# Editing a nanobody against KaiB

The target is the circadian clock protein KaiB from Betaproteobacteria: MGEHGKFKYRFLLYVTGRTPRSLRACANLRHICEQYLGGEGIAYELSLIDILEHPELAETAHILATPAMIRTAPPPVCRIIGDLSDAAKVLAALGILDSDLPSGPSHKENMP

The starting nanobody, numbered sequentially along its chain: QVQLVESGGGVVQAGGSLRLSCAASGSGLRFETMAWYRQAPGNVRRLVAAISYDGGKINYEDSVRGRFTISRDNAENTVSLQMNSLKPEDTAIYYCNVEAVNIVTSIITWSWGQGTQVTVSS

The predicted pose of the binder on its target:
Amino acid sequence: MGEHGKFKYRFLLYVTGRTPRSLRACANLRHICEQYLGGEGIAYELSLIDILEHPELAETAHILATPAMIRTAPPPVCRIIGDLSDAAKVLAALGILDSDLPSGPSHKENMP
Amino acid sequence: QVQLVESGGGVVQAGGSLRLSCAASGSGLRFETMAWYRQAPGNVRRLVAAISYDGGKINYEDSVRGRFTISRDNAENTVSLQMNSLKPEDTAIYYCNVEAVNIVTSIITWSWGQGTQVTVSS
Repeated sequence: MGEHGKFKYRFLLYVTGRTPRSLRACANLRHICEQYLGGEGIAYELSLIDILEHPELAETAHILATPAMIRTAPPPVCRIIGDLSDAAKVLAALGILDSDLPSGPSHKENMP
Repeated sequence: QVQLVESGGGVVQAGGSLRLSCAASGSGLRFETMAWYRQAPGNVRRLVAAISYDGGKINYEDSVRGRFTISRDNAENTVSLQMNSLKPEDTAIYYCNVEAVNIVTSIITWSWGQGTQVTVSS
């Protein structure tokens, strides 16, 4: 069966209003996705959700601080709080495959 | 939710022309910026051209300016890229990218097409 990986990565970015901080977080995430997923031909989708317009969505997703990124695909679900300015930390937390990353027990997950 | 159908790729001799087309669809969506990117083997995906909803803002990569023309049809939600005077270095997979805004929720989603191959032979 061909392509159950058509959108291999799906990201939701929650922000509070359209502030410079929110715009920076969105730009950082888009850049990371273009550099490390698009460059490898990996399909992804990104949505921006403003919690001032959708407070119920923030409540349902248990968003306690913004900007907040949730990777909903692939499993497992990953959450990162902050403006996503440190690409290396974002990539490590997301487990995004990079041909330059060493394989082995040295990497640490779940340390946002 | 967002569906993109790309077409128009193929093999063409240097100096020739191709026209790429990308039709976007989805219930309750307005497509803001629509764009074409390309990725040559061994390289990162790069912007080729982008066009705003009303056509008032158009950007081109320097290497294609004067040779490529981006246009859109808002009745059909279609973005096209007319590629003239093609060169071997234009060989790449071309990807449609759209910025979709849900008109009820205002949620913004950026989605990619599957890509269409363009090969320019010398």

Every structure and outcome here is a model's prediction, and none has been tested by experiment.

## CDR3 beside the target's H54 and E45

Is the T105D/S106G/S111Y variant predicted to be a stronger binder than the starting design? Yes, stronger, and it becomes the best design so far. In the binder's CDR3 loop, D105 keeps the backbone hydrogen bond that T105 made to the target's H54, while glycine, like serine, only grazes the target. Y111 lies against the target's E45 where serine made a hydrogen bond. Elsewhere, the binder's V44 meets the target's Q35 and its N97 bonds to the target's R30. No edit can be credited alone.

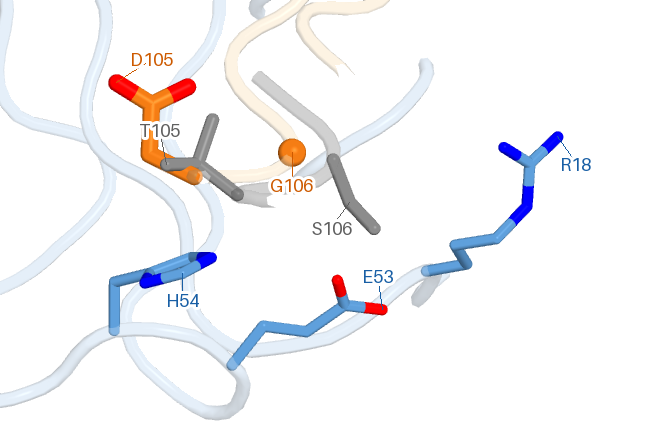
T105D and S106G near the target's R18, E53 and H54, with old side chains gray, new ones orange and target residues blue. In every panel, a dashed line is a polar contact in that particular model; the text follows the consensus of the predictions, so the two can differ.

Can the D105R/Y111S variant out-bind the best design so far? No, it is predicted to fall short and is set aside. R105 keeps the backbone bond, rests against the target's H54 and L57, and forms a salt bridge with its E56. But S111 hardly reaches the target's E45, the binder shifts, and its V44 and N97 lose their contacts. A new salt bridge does not guarantee a better interface overall.

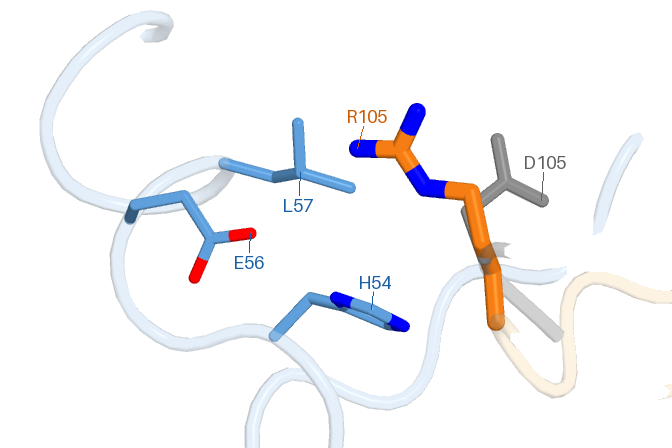
D105R with the target's H54, E56 and L57.

## The CDR3 strand and its neighbours

Is the nanobody a worse binder after I107S/T109V? Yes, it is predicted to bind far worse, with no reliable placement on the target. The binder's I107 sat against the target's hydrophobic I49 and L57, which a small polar serine would cover poorly. T109 touched the target's E45 and hydrogen-bonded to its S47; valine has a similar shape but lacks the hydroxyl. Either loss could matter, and both edits are dropped.

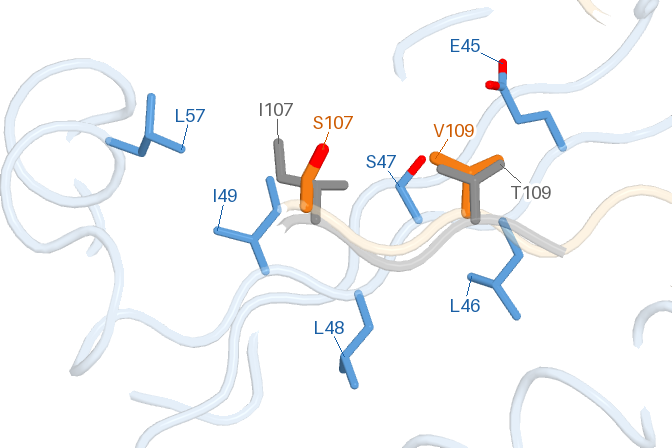
I107S and T109V beside the target's E45 to I49 and L57.

If I108Y/T109V/W110K went into the binder, would the complex be more or less stable? Far less stable in the prediction, which finds no convincing arrangement, so nothing is kept. The binder's I108 and W110 pair their backbones with the target's L48 and L46, like neighbouring strands in a sheet. I108 also leans on L48, while W110 covers the target's C26, R30, L46 and L48. Lysine probably replaces that broad ring poorly, and brings a positive charge near R30, though the other edits may contribute.

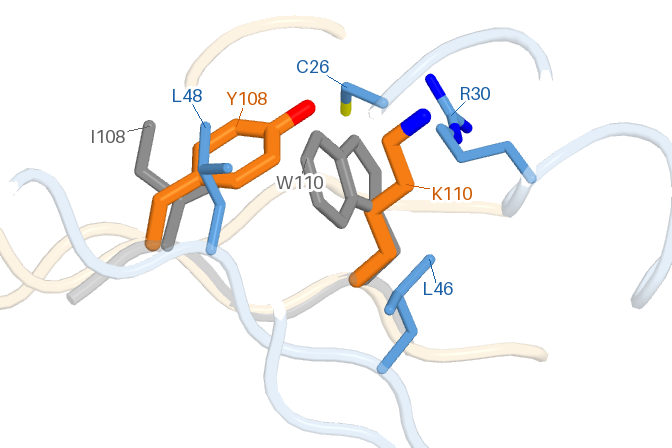
I108Y and W110K laid onto the earlier design's pose, with the target's C26, R30, L46 and L48.

Is the I108M/T109L variant expected to be a stronger binder? No, it is far weaker, cannot be placed with confidence and is discarded. Isoleucine and threonine branch close to the backbone, which favors an extended strand, and methionine and leucine do not. That may loosen the pairing with the target's L48, and leucine also has no hydroxyl to offer the target's S47.

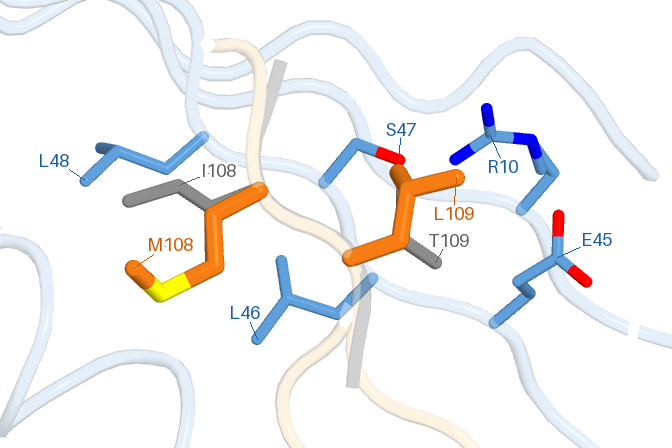
I108M and T109L laid onto the earlier design's pose, with the target's R10 and E45 to L48.

Can the N97D/Y111P variant out-bind the best design so far? No, it is predicted to fall far short, with no settled position, and is not kept. Aspartate might seem a good partner for the target's R30, to which the binder's N97 was bonded. Proline, however, removes the ring lying on the target's E45 and could distort the strand next to the binder's W110. The trial cannot separate these effects.

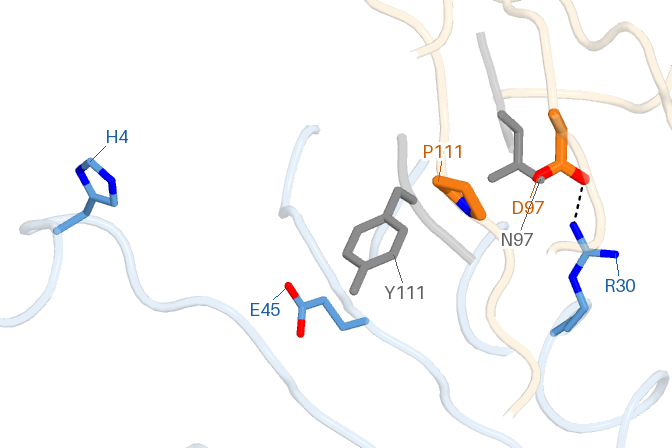
N97D and Y111P with the target's H4, R30 and E45.

Does D105H/I108Y make the nanobody a worse binder? Yes, far worse in the model, which leaves its position uncertain, and the edits are dropped. The binder's D105 held the target's H54 through a backbone bond, as threonine and arginine also could. That tolerance points suspicion toward position 108, where a bulky tyrosine may not fit against the target's L48 as isoleucine did.

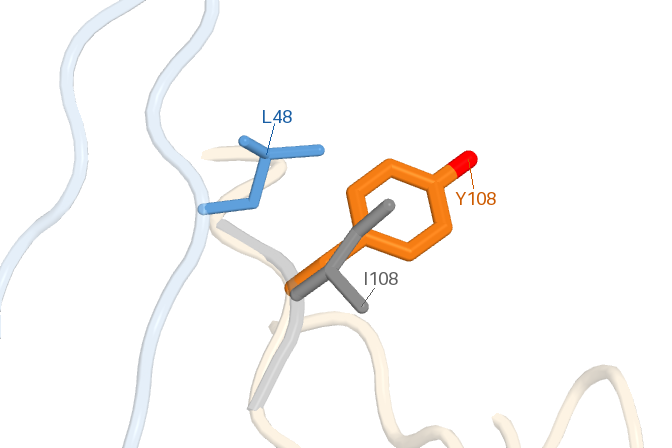
I108Y beside the target's L48.

With N97Y/G106L/W110Q in the binder, would the complex be more or less stable? Far less stable, by prediction, and no dependable complex emerges, so the design stays as it was. Tyrosine replaces the asparagine bonded to the target's R30, and leucine adds bulk where glycine skimmed its L48 and H54. Polar glutamine probably cannot fill the largely hydrophobic site that the binder's W110 occupied.

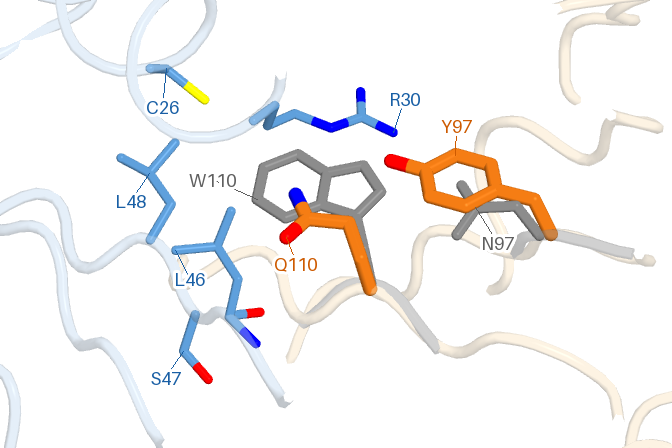
N97Y and W110Q laid onto the earlier design's pose, with the target's C26, R30 and L46 to L48.

Is the V104L/I108V/Y111W variant a stronger binder in the prediction? No, it is far weaker, has no clear place on the target and is discarded. The edits look mild: leucine lengthens a side chain that only brushed the target's H54, valine shortens the one against its L48, and tryptophan enlarges the ring on its E45. The fit may be sensitive to size, but the contacts do not show which edit is responsible.

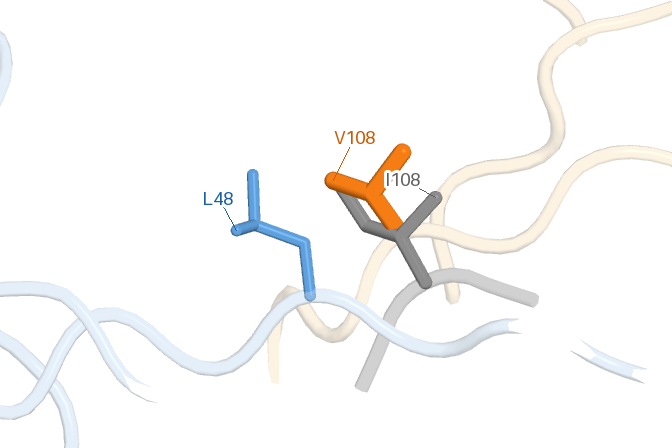
I108V beside the target's L48.

Can the N97R/T109Y/W110G variant out-bind the best design so far? No, it is predicted to fall far short, lacks a trustworthy placement and is set aside. Glycine removes the whole side chain that spanned the target's C26, R30, L46 and L48. Arginine puts a like charge near R30, and tyrosine is much larger than the threonine bonded to the target's S47. Any of these could undo the interface.

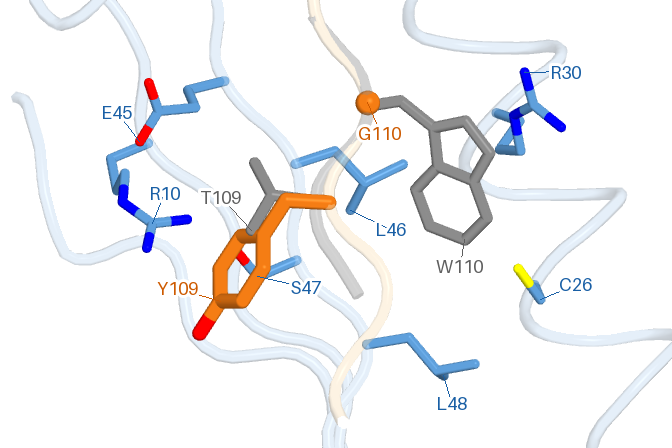
T109Y and W110G laid onto the earlier design's pose, with the target's R10, C26, R30 and E45 to L48.

Is the nanobody a worse binder after D105T/Y111S? Yes, it is predicted to bind worse, so D105 and Y111 stay. These edits restore two starting residues: T105 again rests on the target's H54 and keeps the backbone bond, and S111 again bonds to its E45. The binder's V44 loses touch with the target's Q35. The earlier gain therefore seems to owe something to D105, Y111 or both, since G106 without them does less well.

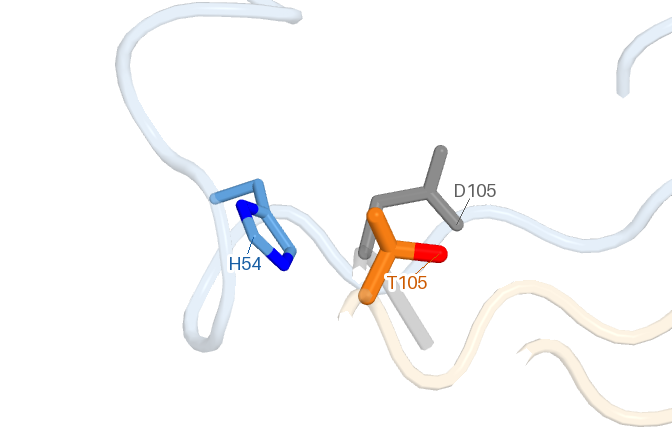
D105T beside the target's H54.

Would I107Y/I108M make the complex more or less stable? Far less stable, according to the model, which cannot settle where the binder sits; neither edit is kept. The binder's two isoleucines met the target's I49 and L57, and its L48, respectively. Both replacements can make hydrophobic contacts, so the result suggests that shape or strand preference matters too.

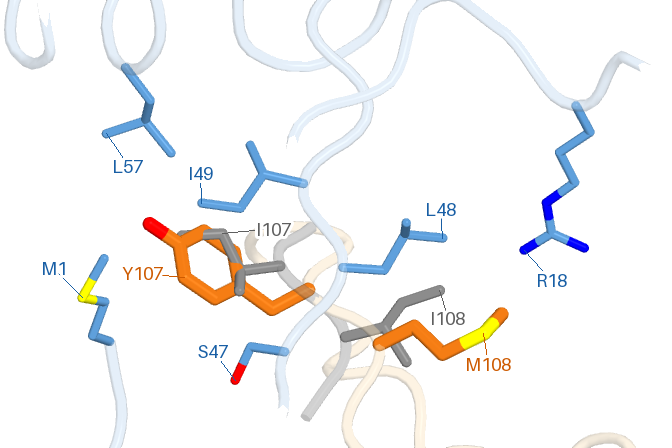
I107Y and I108M with the target's M1, R18, S47 to I49 and L57.

Is the T109S/W110Q variant predicted to be a stronger binder? No, it is far weaker, with no credible placement, and is dropped. Serine retains a hydroxyl that could bond to the target's S47, although it loses threonine's methyl group. The more drastic change is the loss of tryptophan from the target's C26, R30, L46 and L48, which makes W110Q the likelier cause.

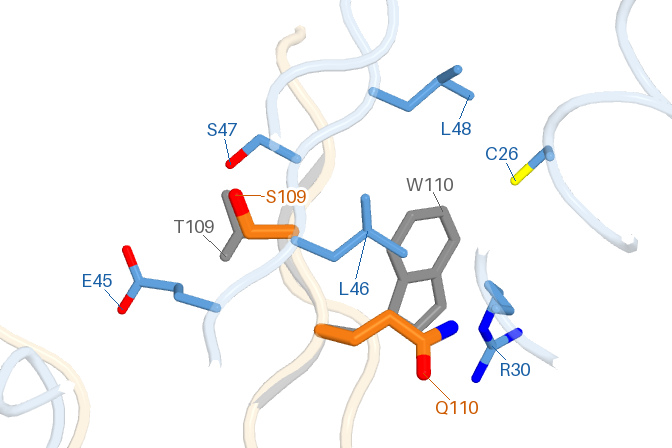
T109S and W110Q laid onto the earlier design's pose, with the target's C26, R30 and E45 to L48.

Can the I108L/W110V/Y111H variant out-bind the best design so far? No, the prediction has it falling far short, its position unresolved, and it is discarded. Leucine changes the branching against the target's L48, and histidine offers its E45 a smaller ring. Valine is hydrophobic, but probably too short to reach from the target's strand to C26 and R30 on its helix, as tryptophan did.

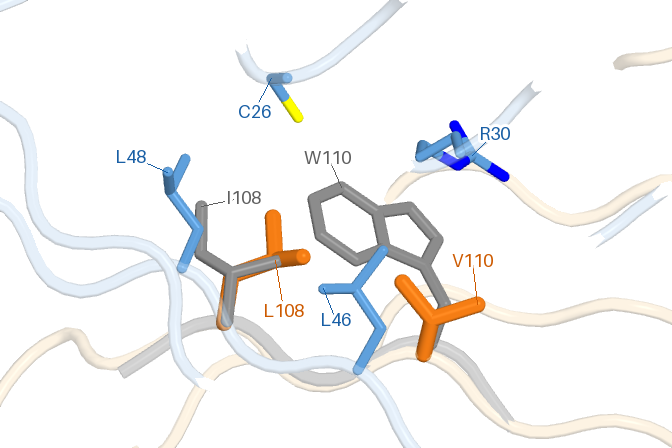
I108L and W110V laid onto the earlier design's pose, with the target's C26, R30, L46 and L48.

## The loop facing the target's H54, and surrounding positions

Does the nanobody bind worse after D105H/G106T? Yes, it is predicted to bind worse, and both edits are dropped. T106 now rests against the target's E53, but H105 has no lasting contact, so the backbone bond to the target's H54 is gone. The new contact apparently does not make up for it. This variant carries D105H and still has a defined position, adding to the suspicion of I108Y in the earlier pairing.

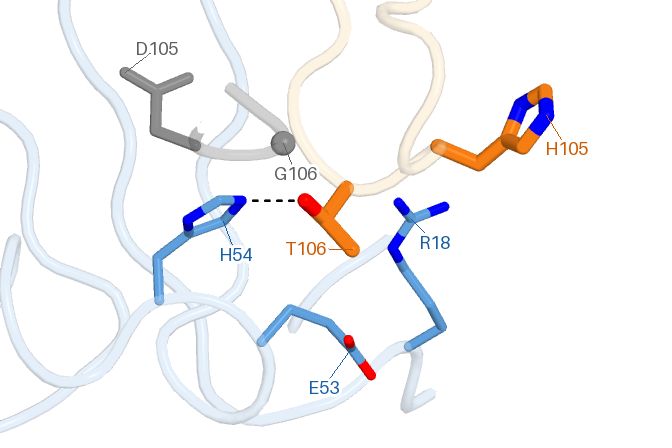
D105H and G106T with the target's R18, E53 and H54.

If Y53R/G106D went into the binder, would the complex be more or less stable? Far more stable in the prediction, and this becomes the best design so far. Where glycine only skimmed the target, D106 hydrogen-bonds to its H54, and a carboxylate is a natural partner for a histidine ring. The binder's position 53, in CDR2, makes no lasting contact as either tyrosine or arginine. The new bond is the visible explanation, but an indirect contribution from Y53R cannot be excluded.

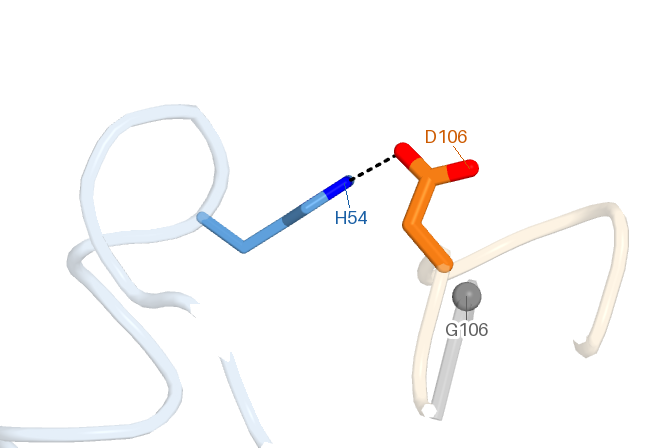
G106D beside the target's H54.

Is the V104P/W110I variant expected to be a stronger binder? No, it is far weaker, cannot be reliably positioned and is set aside. Proline may constrain the loop where the binder's V104 grazed the target's H54. Isoleucine suits a strand, but lacks the flat surface that tryptophan spread over the target's C26, R30, L46 and L48. Even with D106 present, the interface does not survive this pair of edits.

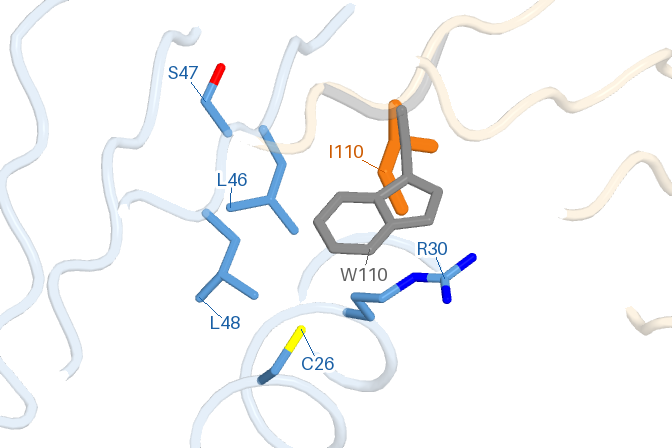
W110I laid onto the earlier design's pose, with the target's C26, R30 and L46 to L48.

Can the D105S/D106N/Y111G variant out-bind the best design so far? No, it is predicted to fall far short and is not kept. S105 preserves its backbone bond to the target's H54, but N106 loses the bond aspartate made there and only brushes the target's R18 and E53. G111 gives up the contact with the target's E45. The binder shifts, its V2 gaining a backbone bond to E45 while its I107 leaves the target's L57. Losing the carboxylates, the ring or both may be responsible.

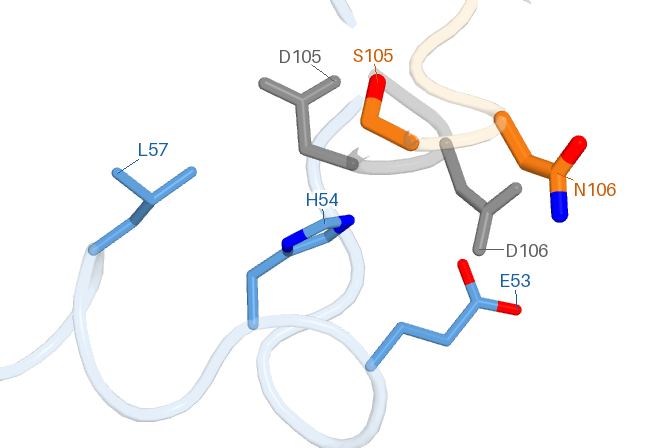
D105S and D106N with the target's E53, H54 and L57.

Is the nanobody a worse binder after V101T/V104I? No, it is predicted to bind better, and both edits are kept. Neither valine nor threonine at the binder's position 101 makes a steady contact, and I104, like valine, only grazes the target's H54. The contacts do not explain the gain.

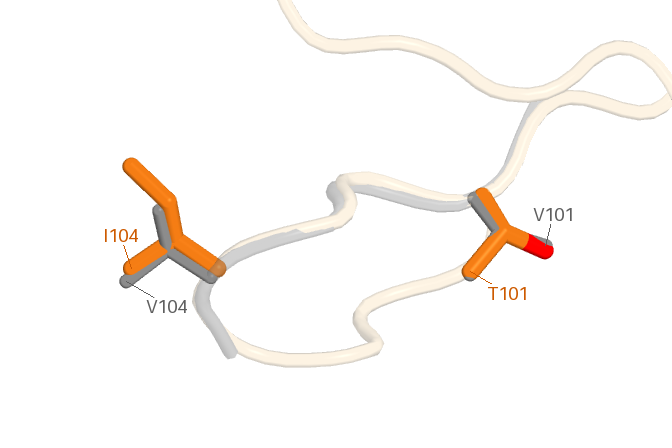
V101T and V104I, with no target residue close enough to be drawn.

## The whole interface

The best design overall carries Y53R/V101T/V104I/T105D/S106D/S111Y. It is predicted to bind far better than the start, and its interface is modelled with confidence.

Its sequence is: QVQLVESGGGVVQAGGSLRLSCAASGSGLRFETMAWYRQAPGNVRRLVAAISRDGGKINYEDSVRGRFTISRDNAENTVSLQMNSLKPEDTAIYYCNVEATNIIDDIITWYWGQGTQVTVSS

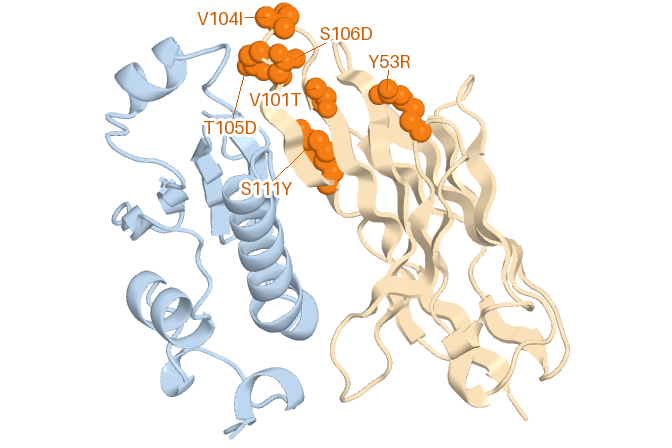
The final complex, with the target pale blue, the binder pale orange and side chains that differ from the start as orange spheres.

The predictions favor a CDR3 that lies along the target's strand from Y44 to I49. The binder's I107 and I108 supply branched hydrophobic side chains for the target's I49, L57 and L48, T109 offers a hydroxyl to its S47, and W110 spreads a large aromatic ring between strand and helix. Every variant altering this stretch fared far worse, though each carried several edits, so it is best left intact, without smaller, bulkier or charged replacements.

Around that core, the predictions favor aspartates at the binder's 105 and 106, bonding to the target's H54, and tyrosine at 111 against its E45. Variants with serine, glycine or proline at 111 all did worse. The framework completes the interface: the binder's Y37, Q39, R45 and W112 hydrogen-bond to and rest against the target's E34, G39, G38 and Y44, respectively. R53, T101 and I104 belong to the favored design as well, although no contact accounts for them.